The target is a DUF4911 domain-containing protein from Bdellovibrionota.

Target sequence: MSATDYKTQLWHLVLRAPKEESAFIYFQLESNEGLAFYSTLDSSLNAEYRDIELHSPISLKPEVEQFLSYLESKISLERIVDEVIEDTAHIKGHQN

Starting nanobody, numbered sequentially along the chain: QVQLQESGGGLVQAGGSLRLSCAASGRTSSIALMGWFRQAPGKEREFVAAVSSSGSKTYNADSVKGRFTISRDNAKNTVSLQMNSLKPEDTAVYYCAALISGSSGGERSAYWGQGTQVTVSS

Co-folded model of the target and the binder:
């Protein structure tokens, strides 16, 4: 077995929150650099909510769960997508 | 771009108070949220408090609720953190942070100050 036989699995989440809470979510994501790649989905830009898409290596699931639990204690938050996918080399919304 | 400058740190006795200030300059009209994080030696950076651009929404970490009050003066692009009933556990470098809204989507960039030391002696 070679190292190239492994695939990196990603936790794919879409979080829905009231639009006024989205700045707080981004604030927390920026302070926890490396937990996830994230972006706001275009389909929610004119809504009273924001859908924030996250992709995180599955190896960070415990850290991401702690982060999500913290957010849920502070704001209204819904996980409208919660799935594990295979890393396909590029993740939408790559953050620099 | 946005630059942030903290002030107001220092040495204080347990039970005392301090008021930190953070002034923002540059392209400040896009700031969506401002707030404070802190980092003690050997510990990870911890969220303290934040306030929205309108001033209508505030957030506080559980560890400081009831003791710290964040406020924002939009005319001066300044955020302040009133810290009361200080404990030795509050000793840390306090960093001001600002989140800039993107025009087409979510908030994209955080800017950080250089930090101000708060030391609470027992």
């Amino acid at each position: 077995m070679s190292a190239t036989d492994y695939k990196t699995q990603l936790w794919h989440l879409v979080l829905r929150a009231p639009k006024e809470e989205s700045a707080f979510i981004y604030f927390q994501l920026e302070s926890n650099e490396g937990l996830a790649f994230y972006s706001t989905l275009d389909s929610s830009l004119n809504a009273e909510y924001r859908d924030i898409e996250l992709h995180s290596p599955i190896s960070l699931k415990p850290e991401v769960e702690q982060f999500l639990s913290y957010l849920e204690s502070k704001i209204s938050l819904e996980r409208i997508v919660d799935e594990v996918i295979e890393d396909t080399a590029h993740i939408k919304g790559h953050q620099n | 771009q946005v630059q942030l400058q903290e002030s107001g740190g220092g040495l204080v006795q347990a039970g005392g108070s301090l008021r930190l200030s953070c002034a923002a300059s540059g392209r400040t009209s896009s700031i969506a949220l401002m707030g404070w994080f802190r980092q003690a030696p050997g510990k990870e950076r911890e969220f303290v408090a934040a306030v929205s651009s309108s001033g209508s929404k505030t957030y506080n970490a559980d560890s400081v609720k009831g003791r710290f009050t964040i406020s924002r003066d939009n005319a001066k692009n300044t955020v302040s953190l009133q810290m009361n009933s200080l404990k030795p556990e509050d000793t840390a470098v306090y960093y001001c942070a600002a989140l800039i809204s993107g025009s087409s989507g979510g908030e994209r960039s955080a800017y950080w100050g250089q930090g101000t030391q708060v030391t609470v002696s027992s």

All structures and binding effects described here come from computation, not from measurement.

## Step 1: Y59N

Tyr59, in the binder's CDR2, hydrogen-bonds to target Glu21 and lies against Phe24 and Ile75. Replacing it with asparagine gives a predicted loss, and the variant cannot be placed reliably on the target. Asparagine can form hydrogen bonds, but it probably lacks the reach and broad ring that let tyrosine serve polar and nonpolar neighbors at once.

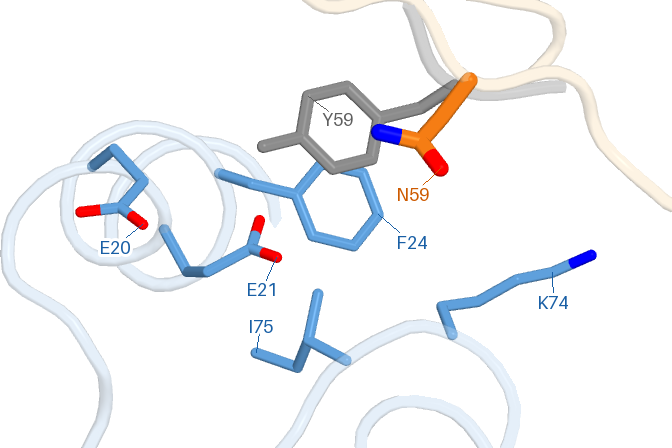
Y59N laid onto the earlier pose near target Glu21, Phe24 and Ile75, with the old side chain gray, the new one orange and target residues blue. These views use one predicted model apiece and draw its polar contacts as dashes; the text goes by what most predictions agree on, which may be fewer bonds.

## Step 2: G35S

Gly35 in CDR1 only grazes target Phe27. The serine variant is a poorer predicted binder, with an uncertain pose. Glycine has no side chain, so it may be leaving room that the target's ring needs.

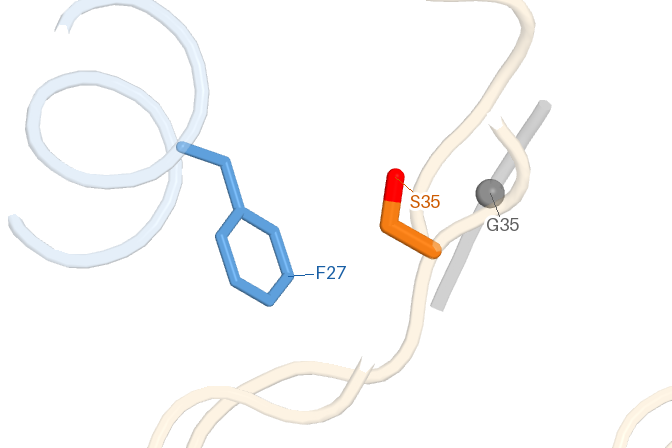
G35S beside target Phe27.

## Step 3: R108H

Arg108 in CDR3 makes only faint contact with target Glu30. Histidine here brings a predicted gain, and R108H enters the working design. His108 rests against target Tyr26. A compact aromatic ring seems more useful here than a long charged chain that hardly engages the nearby acid.

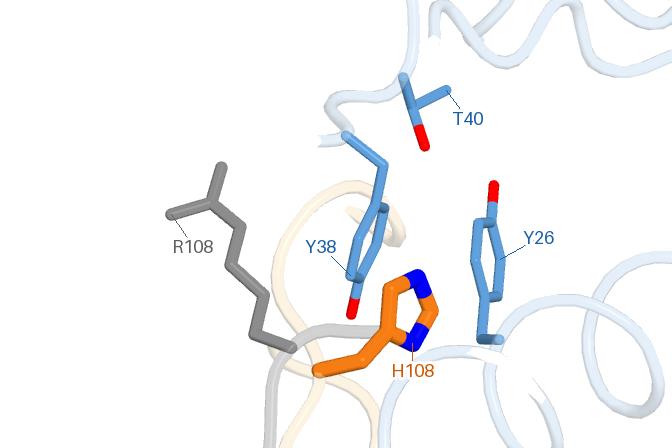
R108H with target Tyr26, Tyr38 and Thr40.

## Step 4: L33P

Leu33 in CDR1 sits against Ala23, Phe24 and Phe27, a nonpolar patch on a target helix. With proline, the predicted loss is large and no dependable pose emerges. Proline has less reach and constrains the backbone, so it may both uncover the patch and distort the loop.

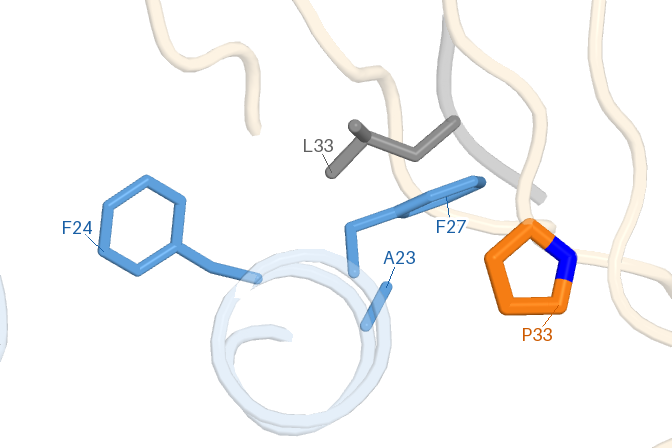
L33P with target Ala23, Phe24 and Phe27.

## Step 5: K57R + H108L

Lys57 in CDR2 lies against target Glu21, while the binder's His108 meets target Tyr26. Changing both makes a much poorer predicted binder, whose position on the target is unclear. Arginine keeps the positive charge in a bulkier group, and leucine gives up the ring. Either could be responsible.

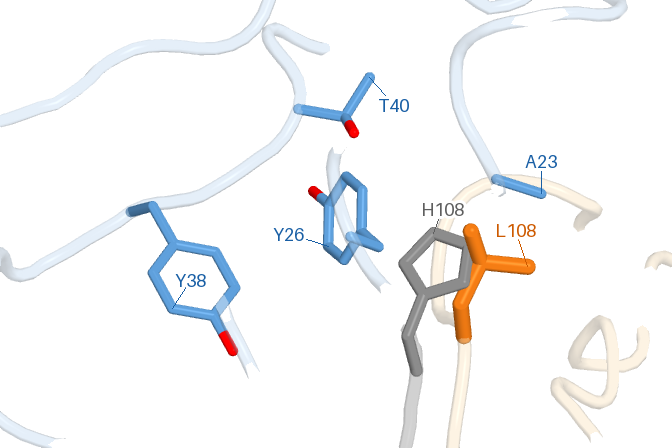
H108L with target Ala23, Tyr26, Tyr38 and Thr40.

## Step 6: L33F

The binder's Leu33, which covers target Ala23, Phe24 and Phe27, now becomes phenylalanine. A large predicted loss follows, without a trustworthy pose. Being hydrophobic is apparently not enough: a wide, rigid ring may not fit beside the target's own rings.

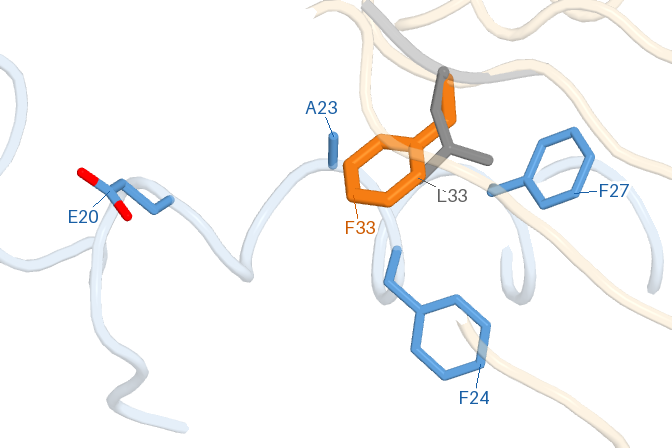
L33F laid onto the earlier pose near target Ala23, Phe24 and Phe27.

## Step 7: A110L

Ala110 in CDR3 touches target Glu30. The leucine variant is a better predicted binder and becomes the working design. Leu110 keeps that contact and also reaches target Phe27 and Ser31. The longer side chain probably fills space that alanine leaves empty, burying more of the helix face.

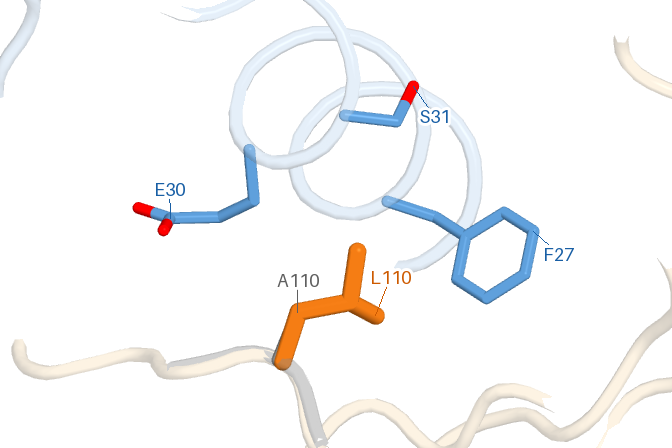
A110L with target Phe27, Glu30 and Ser31.

## Step 8: L33F + Y59A

This pair changes the binder's Leu33, over target Ala23, Phe24 and Phe27, and its Tyr59, which bonds to target Glu21 and touches Phe24 and Ile75. The result is a large predicted loss with an unresolved pose. L33F alone did similar damage, so this step says little about Y59A.

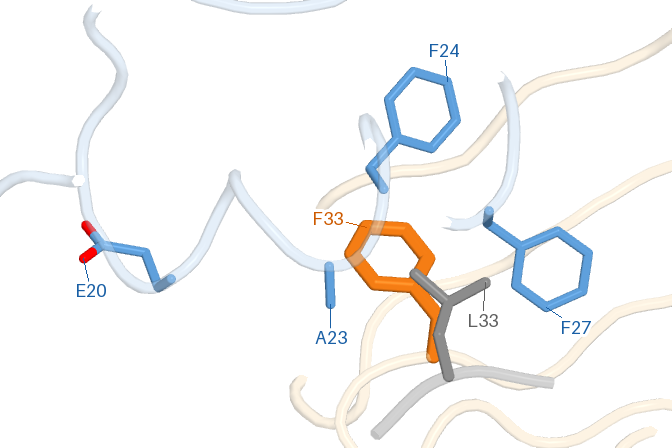
L33F with target Glu20, Ala23, Phe24 and Phe27.

## Step 9: M34F + Y59A

Met34 in CDR1 just brushes target Phe27, while the binder's Tyr59 spans target Glu21, Phe24 and Ile75. The double variant is a far poorer predicted binder and cannot be positioned with confidence. Alanine removes tyrosine's ring and hydroxyl, a plausible cause given step 1. However, position 34 usually points into a nanobody's core, where phenylalanine could also disturb the fold.

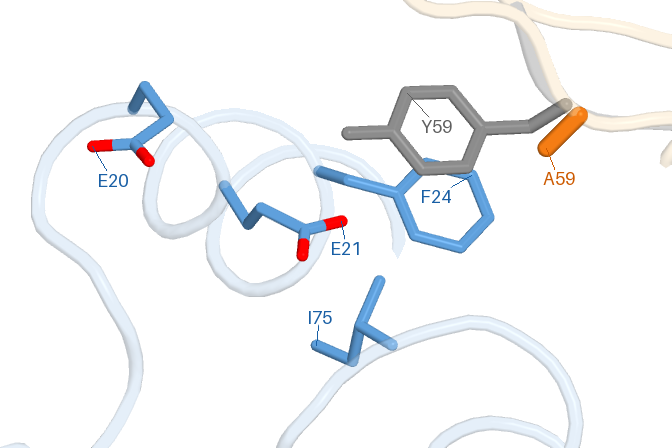
Y59A laid onto the earlier pose near target Glu21, Phe24 and Ile75.

## Step 10: L99N + S109G

In CDR3, Leu99 nestles against target Ala23, Tyr26 and Phe27, and Ser109 skims Glu30. Together the substitutions produce a large predicted loss.

Asn99 hydrogen-bonds to the backbone of target Ala23 and still touches Phe27, but both it and the binder's His108 lose Tyr26. Gly109 remains marginal to the interface. The new bond may be poor compensation for lost nonpolar contact, though glycine could also be loosening the loop.

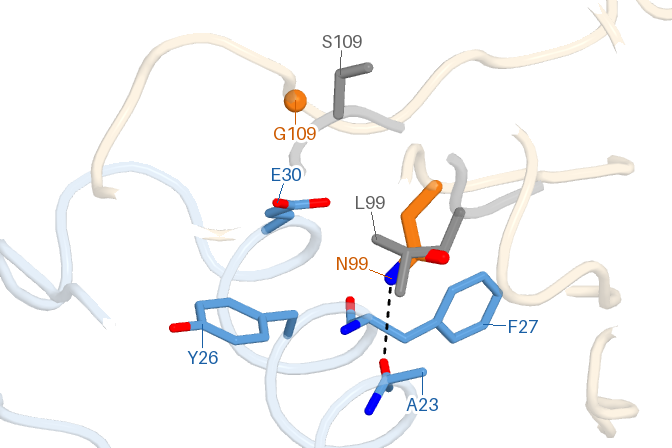
L99N + S109G with target Ala23, Tyr26, Phe27 and Glu30.

## Step 11: H108W

The binder's His108 leans on target Tyr26. Enlarging it to tryptophan yields a poorer predicted binder. Trp108 keeps Tyr26 and adds target Ala23, so the contacts do not explain the result. The larger ring may fit awkwardly; touching more of the target does not guarantee a predicted gain.

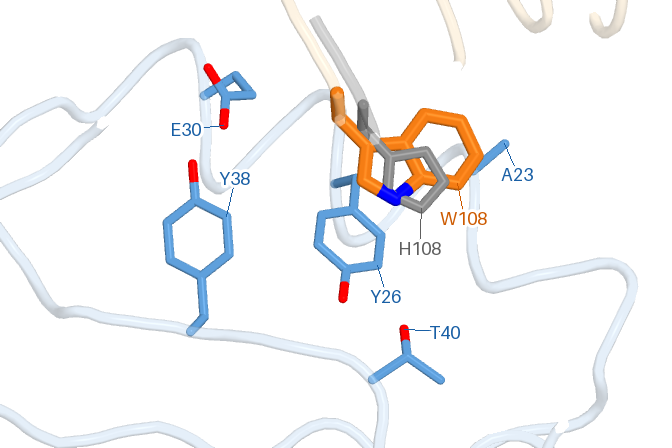
H108W with target Ala23, Tyr26, Glu30, Tyr38 and Thr40.

## Step 12: L33M + G106R

The binder's Leu33 covers target Ala23, Phe24 and Phe27, whereas Gly106 in CDR3 has no lasting contact with the target. The pair delivers a predicted gain, and both substitutions join the working design.

Met33 covers the same patch, its flexible chain apparently fitting where phenylalanine does not. Arg106 forms a salt bridge with target Asp42 and lies along Leu45, using both its charged tip and its nonpolar stem. Meanwhile, the binder's Lys57 loses a salt bridge to target Glu21. The arginine contacts are an appealing explanation, but neither substitution is tested alone.

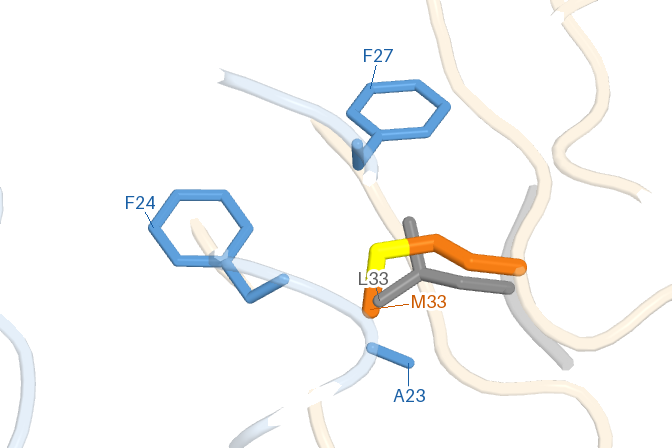
L33M with target Ala23, Phe24 and Phe27.

## Step 13: Y59G + S109R

The binder's Tyr59 engages target Glu21, Phe24 and Ile75, while its Ser109 scarcely meets Glu30. Changing them to glycine and arginine leads to a large predicted loss.

Gly59 holds no stable contact, and Arg109 stays at the fringe of Glu30 despite their opposite charges. The binder's Lys57 regains its salt bridge to target Glu21, without rescuing the variant. Losing tyrosine is the likelier cause, in line with step 1, although S109R may contribute.

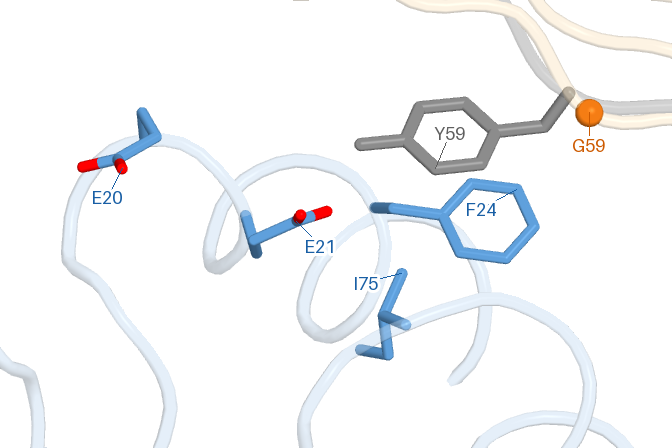
Y59G with target Glu20, Glu21, Phe24 and Ile75.

## Step 14: M33E

The binder's Met33 lies over target Ala23, Phe24 and Phe27. Glutamate in its place is a predicted loss. Glu33 touches the same residues, and the binder's Ala50 and Lys57 even pick up contacts with target Phe24 and Glu21, respectively. The likely cost is chemical: a carboxylate gives up water to sit on a nonpolar patch that offers no compensating charge.

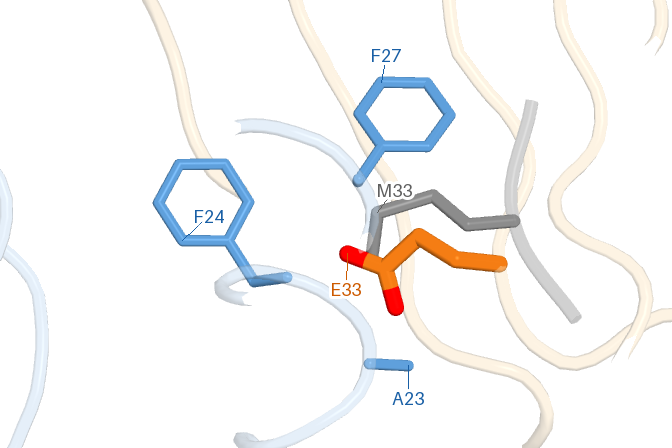
M33E with target Ala23, Phe24 and Phe27.

## Step 15: S104Q + L110V

In CDR3, Ser104 lightly touches target Leu45, and Leu110 meets Phe27, Glu30 and Ser31. This variant is a poorer predicted binder than the working design.

Gln104 stays peripheral. Val110 retains only Glu30, as alanine did, and the binder's Phe47 also loses target Phe27. Valine is probably too short, which agrees with step 7, though a cost from S104Q cannot be excluded.

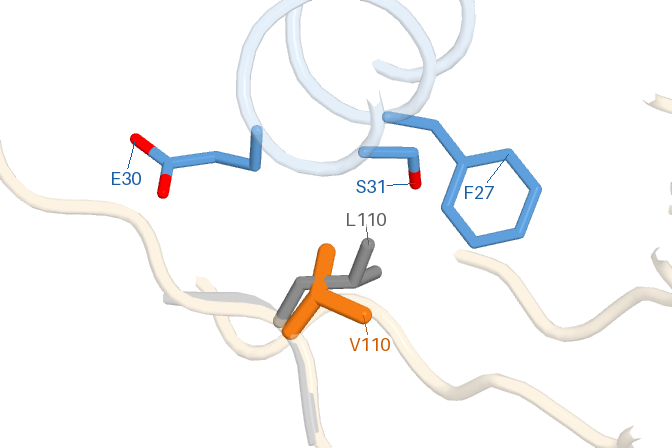
L110V with target Phe27, Glu30 and Ser31.

## Step 16: L99I

The binder's Leu99 contacts target Ala23, Tyr26 and Phe27. Switching to its isomer, isoleucine, gives a predicted loss.

Ile99 keeps Tyr26 and Phe27 but trades Ala23 for Glu30. The binder's Lys57 gains contact with target Glu21, while its framework residues Phe47 and Trp112 lose target Gln28 and Ser31, respectively. Branching closer to the backbone may shift how the whole nanobody sits.

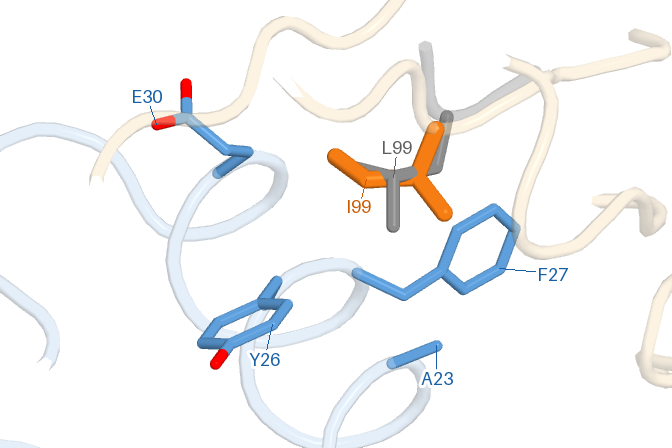
L99I with target Ala23, Tyr26, Phe27 and Glu30.

## The resulting design

The best design is the one from step 12, carrying L33M + G106R + R108H + A110L. It is a far better predicted binder than the starting nanobody, and its interface is modelled with confidence.

Final sequence: QVQLQESGGGLVQAGGSLRLSCAASGRTSSIAMMGWFRQAPGKEREFVAAVSSSGSKTYNADSVKGRFTISRDNAKNTVSLQMNSLKPEDTAVYYCAALISGSSGREHSLYWGQGTQVTVSS

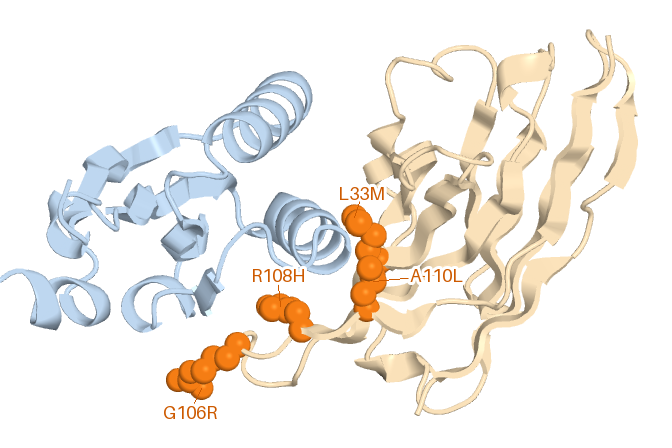
The whole final complex, with the target pale blue, the binder pale orange and side chains that differ from the start as orange spheres.

## What the target wants

The predictions favor closely fitted nonpolar side chains around the target helix bearing Phe24, Tyr26 and Phe27. Phe27 is the hub, surrounded by the binder's Met33, Phe37, Phe47, Ala50, Ala97, Leu99 and Leu110. The preferred choices are methionine or leucine at binder position 33, leucine at 99 and 110, histidine at 108 against target Tyr26, and glycine at 35.

Polar contacts border this center. The predictions favor keeping the binder's Tyr59, whose hydroxyl can bond to target Glu21 while its ring covers Phe24 and Ile75. Arginine at 106 suits target Asp42 and Leu45, though its benefit is not separated from that of Met33. The binder's Asn60 and Asp62 hold target Lys74, and its Arg45 and Trp112 meet Ser31, but these positions are untested.

The predictions argue against proline, phenylalanine or glutamate at binder position 33, serine at 35, smaller residues at 59, isoleucine at 99 and tryptophan at 108. Asparagine at 99 and valine at 110 also look unfavorable, although each appears only alongside another substitution.